Q: The target is proteasome assembly chaperone 3 from Clupeocephala: MRDTAREFRSVTERQSRPNQSVPQSGKSSFPVLCSMQGLTMSTAQPMIKSRQAEKEINGIRTQVVCTEFNNYILVVLTQYGKMGSLVSITADSTSSDVSTPMFSTKVLMGKDEPLTHVCAKNLATRVSQEAGNRPVLLGLALKDTSIEAVKLMRDLITSCQVW

The starting minibinder is: DFYDDVNLSEEEEKLLFGAMGVSKEEVKFIAKEISKGSGLSEKEIYKHLLRMFLRMVKSYNANQ

This is the structural model for those sequences.
């Protein structure tokens, strides 16, 4: 996701910030000289990491994009080329340390059906847990909600891990 | 309107908002929600989301 990361590096802002000596990826050859400038990912600005994958699951094209933010993990998982419903998955903090935190789901936009919540929990709980219990924003547009398909979709999401 | 500063052509906007089934208001809602505590401005997040959705749509259409 080069484009995305590049857009969010805030390289434009005060690019004159002198954190320059920290290009990590070793692409220092090009603009790095003068305008790399903004690649201060080491100090101030969070870098936006994003990955995308596609796979045919039970004969249906399935796309996923995962993007990490400081406060959320955004996941869009679609079998229609559309965002679908937007669901928030949040770890409950009511009892501090049950070894297995409970998760709540809330549909913020789009169709709100029991199956929406079931699928969202199955797809996003592990993401939230692995991301330090950050809430997950999940765009979800599925044709196939079978147990087998959901398992394969979880694997696809894992292949796009950015947390 | 700062949302008009996004660098998308009219064709890209039609494709994104027409085919992707996501409205401009929905993308703004997502960007605003994330901007609360992400350390990024709503505008920066909005631009990222538009490009992300556009890539998804283009990829989907190219293989269909």
């Amino acid at each position: 996701m080069r484009d995305t990361a590049r857009e969010f590096r805030s390289v434009t802002e005060r690019q004159s910030r002198p954190n320059q000596s920290v290009p990590q990826s070793g692409k220092s050859s090009f603009p790095v000289l003068c305008s790399m400038q903004g690649l201060t990912m080491s100090t101030a600005q969070p870098m936006i990491k994003s990955r995308q994958a596609e796979k045919e699951i039970n004969g249906i094209r399935t796309q996923v994009v995962c993007t990490e933010f400081n406060n959320y993990i955004l996941v869009v998982l679609t079998q229609y080329g559309k965002m679908g419903s937007l669901v928030s998955i949040t770890a409950d903090s009511t009892s501090s340390d049950v070894s297995t935190p409970m998760f709540s789901t809330k549909v913020l936009m789009g169709k709100d059906e029991p199956l929406t919540h079931v699928c969202a929990k199955n797809l996003a709980t592990r993401v939230s847990q692995e991301a330090g219990n950050r809430p997950v924003l999940l765009g979800l547009a599925l044709k196939d909600t079978s147990i087998e398909a959901v398992k394969l979709m979880r694997d696809l999401i894992t292949s796009c891990q950015v947390w | 309107d700062f949302y008009d500063d996004v660098n998308l052509s009219e064709e890209e906007e039609k494709l994104l908002f027409g085919a992707m089934g996501v409205s401009k208001e929905e993308v703004k809602f997502i960007a605003k929600e994330i901007s609360k505590g992400s350390g990024l401005s709503e505008k920066e997040i909005y631009k990222h989301l538009l490009r992300m959705f556009l890539r998804m749509v283009k990829s989907y259409n190219a293989n269909q």

A: All structures and binding outcomes here are computed, with nothing measured.

Q: The first trial puts valine in place of Phe53, in the binder's third helix. What happens?

A: Predicted affinity falls sharply. Phenylalanine lies against the target's Val76 and Met83, whereas valine only grazes Met83, probably leaving this hydrophobic patch underfilled. The binder shifts, and its Glu33 loses a hydrogen bond to the target's Tyr72.

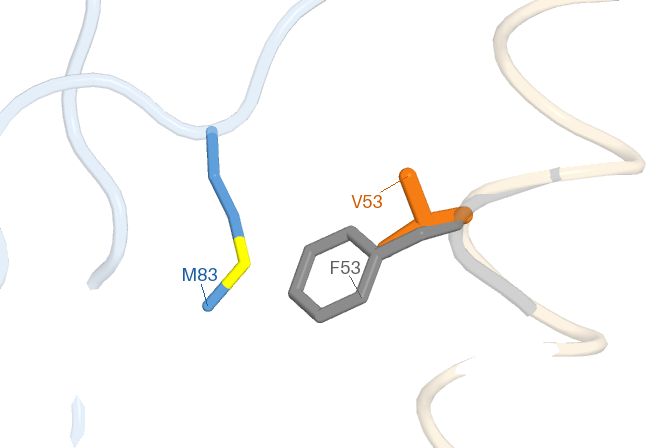
Valine in place of Phe53 beside target Met83, with the old side chain gray, the new one orange and target residues blue. Throughout, dashed lines are the polar contacts of just the one model drawn; the text follows the consensus of the predictions, so the two can differ.

Q: What about arginine in place of Met20, in the first helix?

A: Predicted affinity rises, making this the running best. Methionine rests on the target's Gly81, Lys82 and Met83, while arginine merely brushes Lys82. The binder's Ser59 gains a hydrogen bond to the target's Arg61, but other contacts disappear, so the gain has no clear explanation.

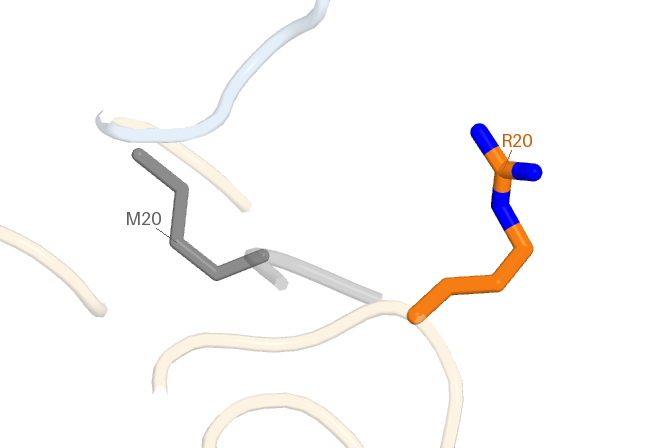
Arginine in place of Met20, with no target residue close enough to draw.

Q: Keeping Arg20, what of aspartate in place of Ser38 and arginine in place of Leu49?

A: Predicted affinity drops steeply, and no reliable pose emerges. Ser38, in a loop, had a backbone hydrogen bond with the target's Asn70; Leu49, in the third helix, hardly reached the target's Leu74. Burying a charge at 49 could be costly, but the substitutions are not separated.

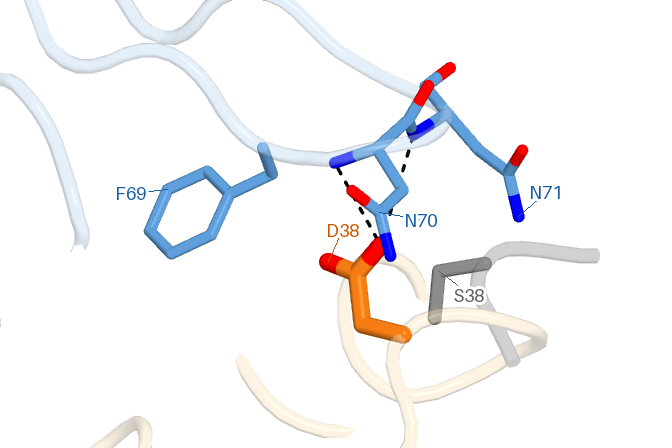
Aspartate in place of Ser38, with target Phe69, Asn70 and Asn71.

Q: Next, tryptophan in place of Ile34 and aspartate in place of Asn63?

A: Predicted affinity falls a long way, leaving the pose uncertain. Ile34, in the second helix, sat against the target's Phe69 and Leu137, where tryptophan may be too bulky. Asn63 touched the target's Arg61. Either substitution could be responsible.

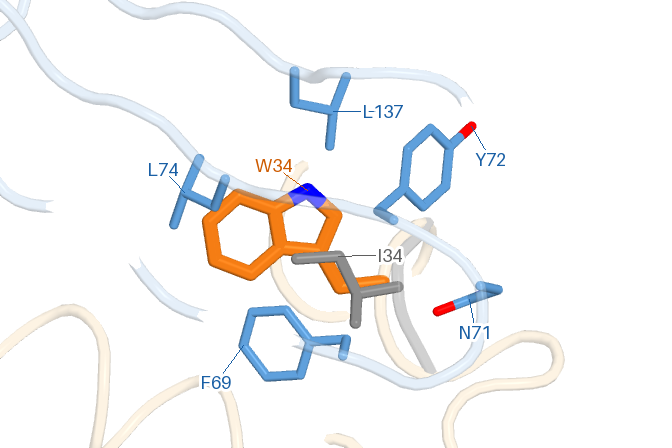
Tryptophan in place of Ile34, with target Phe69, Tyr72 and Leu137.

Q: In the loop, threonine in place of Gly37 and glutamine in place of Ser38?

A: The result is a large fall in predicted affinity. Threonine hydrogen-bonds to the target's Asn71, which glycine only skimmed. Glutamine meets the target's Phe69 and Asn70 but lacks serine's backbone bond, and the binder's Leu40 leaves Phe69. Losing a flexible glycine may strain the turn.

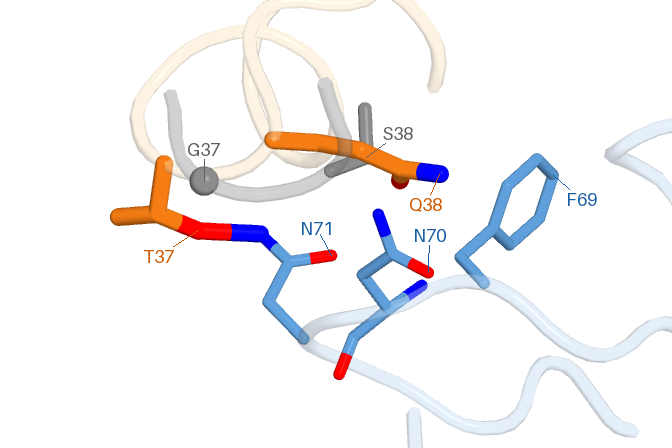
Threonine in place of Gly37 and glutamine in place of Ser38, with target Phe69, Asn70 and Asn71.

Q: And phenylalanine in place of His48 with tryptophan in place of Tyr60, both in the third helix?

A: Predicted affinity rises, and both join the running best. Phenylalanine keeps histidine's contacts with the target's Ile48 and Thr67 and adds Ser50. Tryptophan retains the target's Gln63, Tyr80 and Gly81 while extending over Arg61 and Gln79. Broader nonpolar coverage plausibly helps, though neither earns the credit alone.

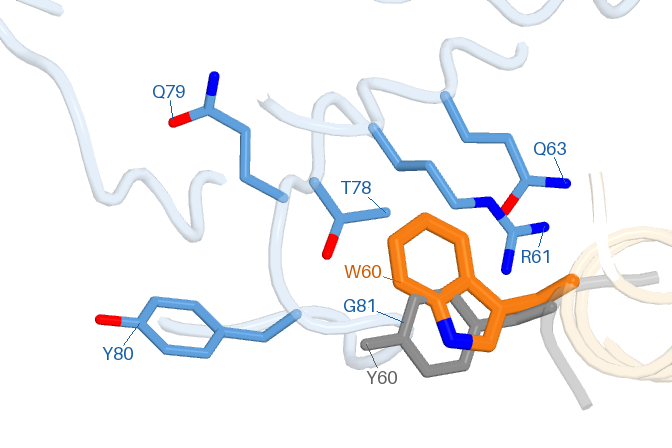
Tryptophan in place of Tyr60, with target Arg61, Gln63, Gln79, Tyr80 and Gly81.

Q: What does glutamate in place of Met56 do?

A: Predicted affinity plunges, with no dependable pose. From the third helix, methionine covered the target's Val65 and Val76. These nonpolar strand residues probably cannot compensate a carboxylate for the water it would shed.

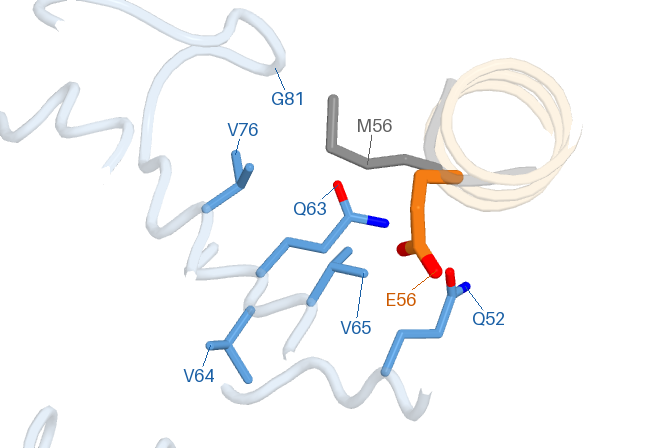
Glutamate in place of Met56, with target Gln63, Val65 and Val76.

Q: Proline in place of Ser38, and glutamate in place of Arg55 in the third helix?

A: Predicted affinity holds about level, so neither is kept. Proline preserves the backbone bond to the target's Asn70, suggesting serine's hydroxyl is dispensable. Position 55 trades the target's Gln52 for Phe8.

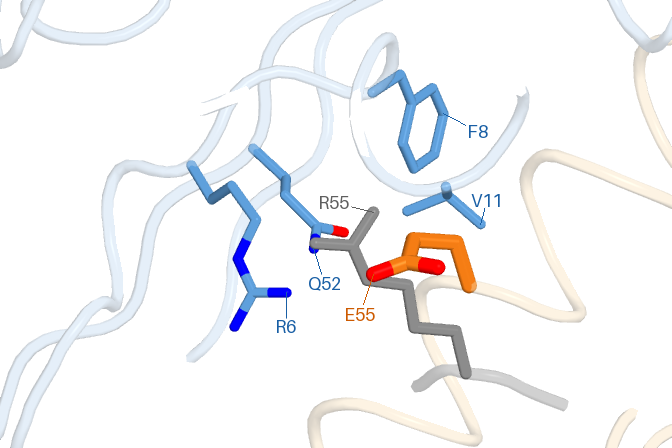
Glutamate in place of Arg55, with target Phe8 and Gln52.

Q: How about lysine in place of Ile30 and glutamine in place of Met56?

A: Predicted affinity falls heavily, and the binder has no trustworthy placement. Ile30, in the second helix, nestled among the target's Leu74, Met83 and Leu86. Both substitutions put polar groups at hydrophobic contacts, so either might account for the loss.

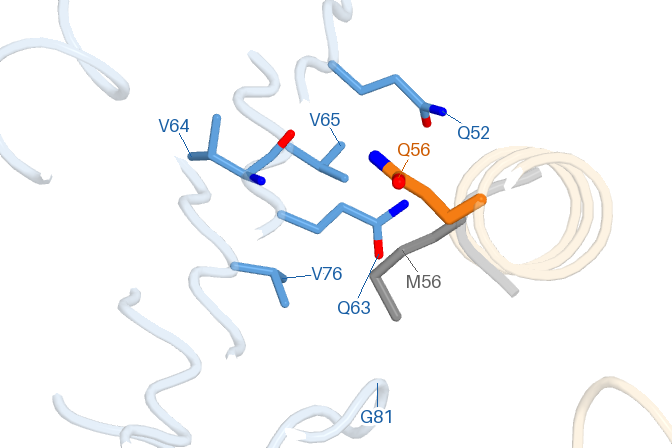
Glutamine in place of Met56, with target Gln63, Val65 and Val76.

Q: Phenylalanine in place of Arg20, with valine in place of the terminal Gln64?

A: Predicted affinity barely moves, and the running best stands. Phenylalanine settles on the target's Gly81, Lys82 and Met83, while valine gives up a faint contact with its Arg61. The binder shifts, pulling Phe53 off the target's Val76, which may offset any gain.

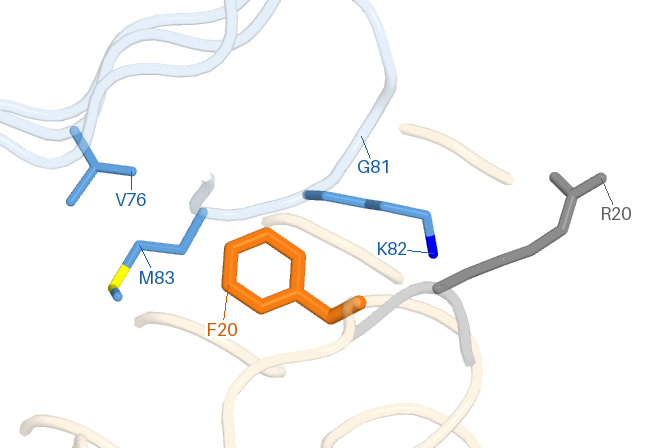
Phenylalanine in place of Arg20, with target Gly81, Lys82 and Met83.

Q: Aspartate in place of Arg55, alone?

A: Predicted affinity is essentially unchanged. Aspartate hardly reaches the target's Gln52, which arginine leaned on, so that contact and the charge seem to matter little. Arg55 stays.

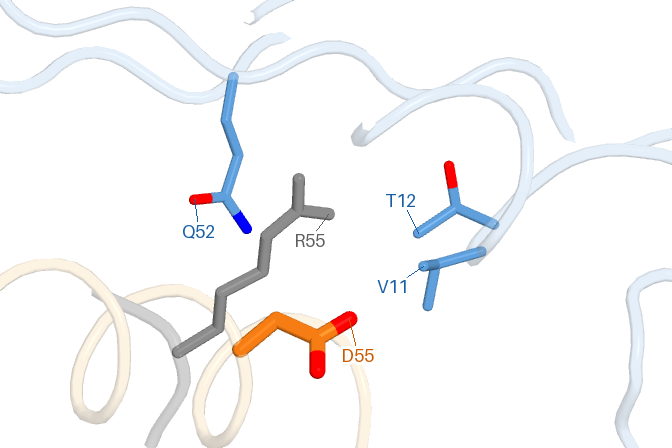
Aspartate in place of Arg55, with target Val11, Thr12 and Gln52.

Q: Glutamine in place of Glu33, in the second helix, and asparagine in place of Arg55?

A: There is little change in predicted affinity, and neither carries forward. Glutamine loses the hydrogen bond to the target's Tyr72, and asparagine only brushes its Gln52. A backbone bond from the binder's Lys36 to the target's Asn71 may compensate.

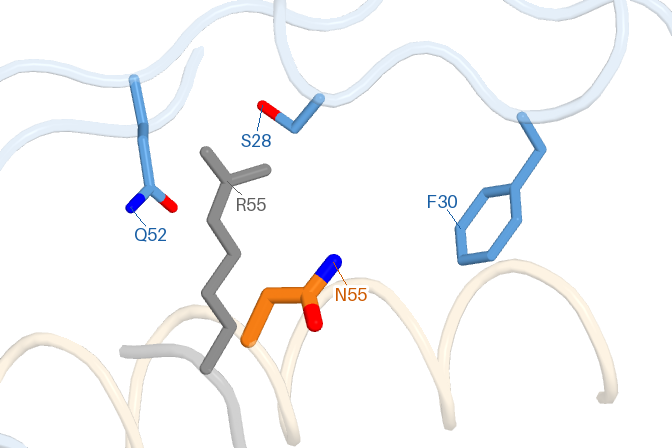
Asparagine in place of Arg55, with target Ser28, Phe30 and Gln52.

Q: Now phenylalanine in place of Arg20 with tryptophan in place of Phe29, in the second helix?

A: Predicted affinity rises, giving a new running best. In a shifted pose, Phe20 covers the target's Gly81, Lys82 and Met83 and forms a backbone-to-backbone hydrogen bond with Met83. Trp29 meets the same target residues as before, Leu86, Leu108 and Met109, perhaps covering them more fully. The earlier pairing with Phe20 brought no gain, which points to tryptophan or the combination.

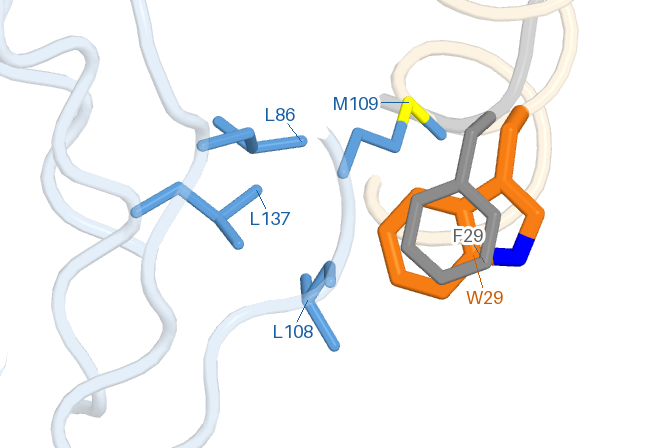
Tryptophan in place of Phe29, with target Leu86, Leu108 and Met109.

Q: On that design, aspartate in place of Ser38 by itself?

A: Predicted affinity stays about the same, and serine remains. The backbone bond to the target's Asn70 goes as the binder shifts, while Glu33 gains one to the target's Asn71. This tolerance suggests Arg49 drove the earlier paired loss, although the background differs.

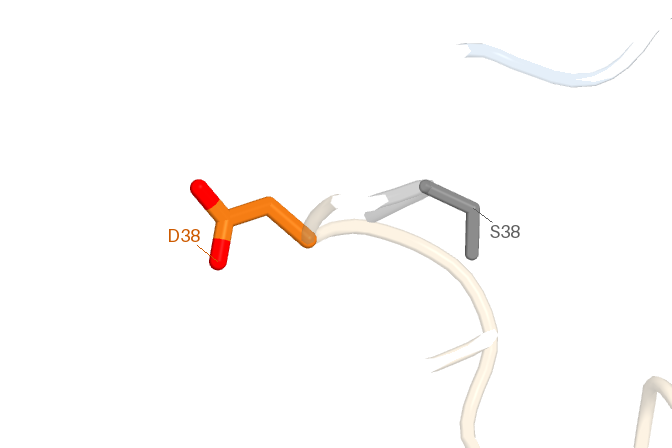
Aspartate in place of Ser38, with no target residue near enough to show.

Q: Isoleucine in place of Val22, in a loop, and aspartate in place of Arg55?

A: Predicted affinity is steady, so neither is adopted. Isoleucine touches the target's Met83 just as valine does. The pose shifts, and aspartate reaches the target's Phe8, whereas arginine now has no lasting partner.

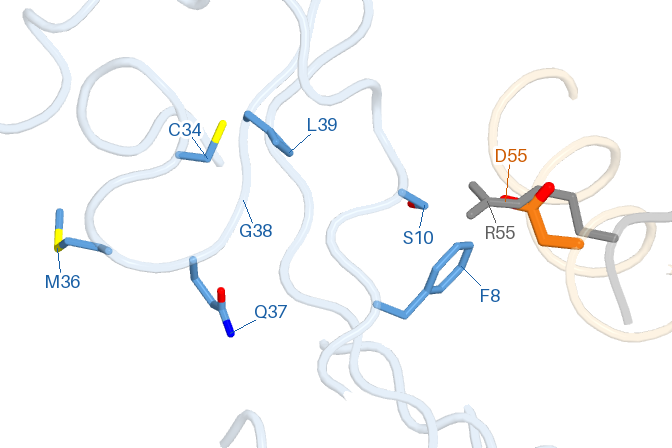
Aspartate in place of Arg55, with target Phe8, Ser10 and Met36.

Q: Isoleucine in place of Val22 with lysine in place of Ser59, in the third helix?

A: No real change appears in predicted affinity, and the running best holds. Despite a shift, both positions keep their target partners, Met83 and Arg61 respectively. The bond to Arg61 involves the backbone, which may explain why lysine serves as well as serine.

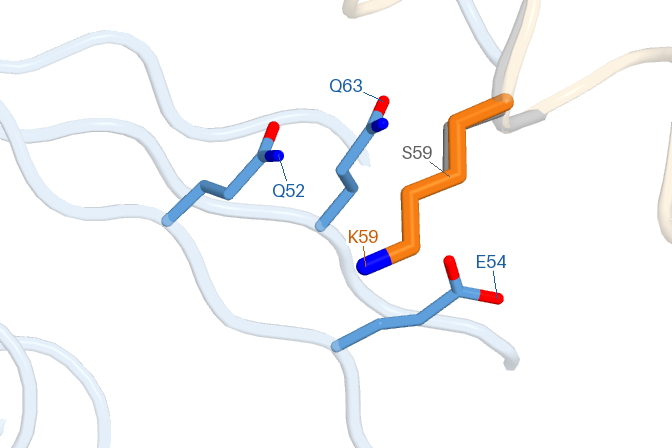
Lysine in place of Ser59, with target Gln52, Glu54 and Gln63.

Q: Glutamate in place of Met52 and lysine in place of Arg55, both in the third helix?

A: Predicted affinity ends up much the same, and neither is retained. As the binder shifts, position 52 exchanges packing against the target's Val65 and Leu74 for a hydrogen bond to its Ser50, a polar partner that may make the charge tolerable. Lysine just grazes the target's Gln52.

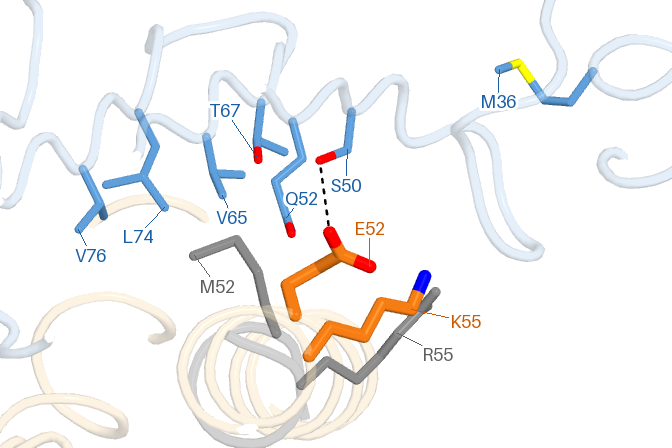
Glutamate in place of Met52 and lysine in place of Arg55, with target Ser50, Gln52, Val65 and Leu74.

Q: Which design is best overall?

A: The one carrying Phe20, Trp29, Phe48 and Trp60. Its predicted affinity is far above the start's, and its interface is confidently modelled. Its sequence is: DFYDDVNLSEEEEKLLFGAFGVSKEEVKWIAKEISKGSGLSEKEIYKFLLRMFLRMVKSWNANQ

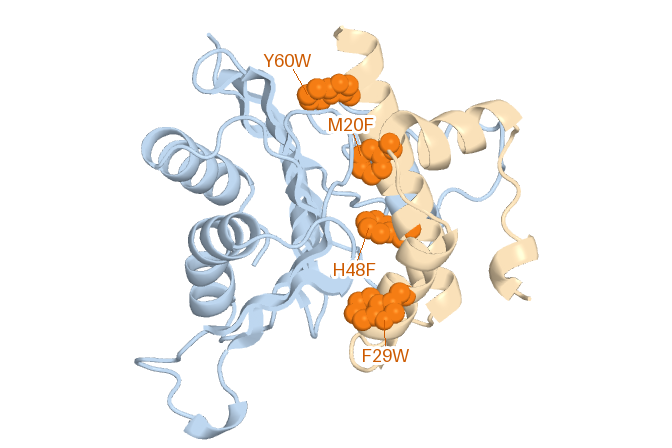
The final complex, with the target pale blue, the binder pale orange and the substituted side chains as orange spheres.

Q: What does this target want from a binder?

A: The predictions favor hydrophobic coverage of its strands and neighboring loops. The clearest cases are the binder's Phe53, by the target's Met83, and Met56, over the target's Val65 and Val76. Avoid shrinking the first or charging the second.

Aromatics are favored too, though they arrive in pairs: Phe20 on the target's Gly81 to Met83 loop, Trp29 on its Leu86, Leu108 and Met109, Phe48 on its Ile48, Thr67 and Phe69, and Trp60 between its Arg61 and Tyr80.

Paired losses suggest keeping the binder's Ile30, Ile34, Gly37 and Leu49, avoiding charge at 30 and 49 and extra bulk at 34 and 37. Binder positions 22, 33, 52, 55 and 59 tolerate the alternatives tried, as does 38 with proline or aspartate, without a rise in predicted affinity.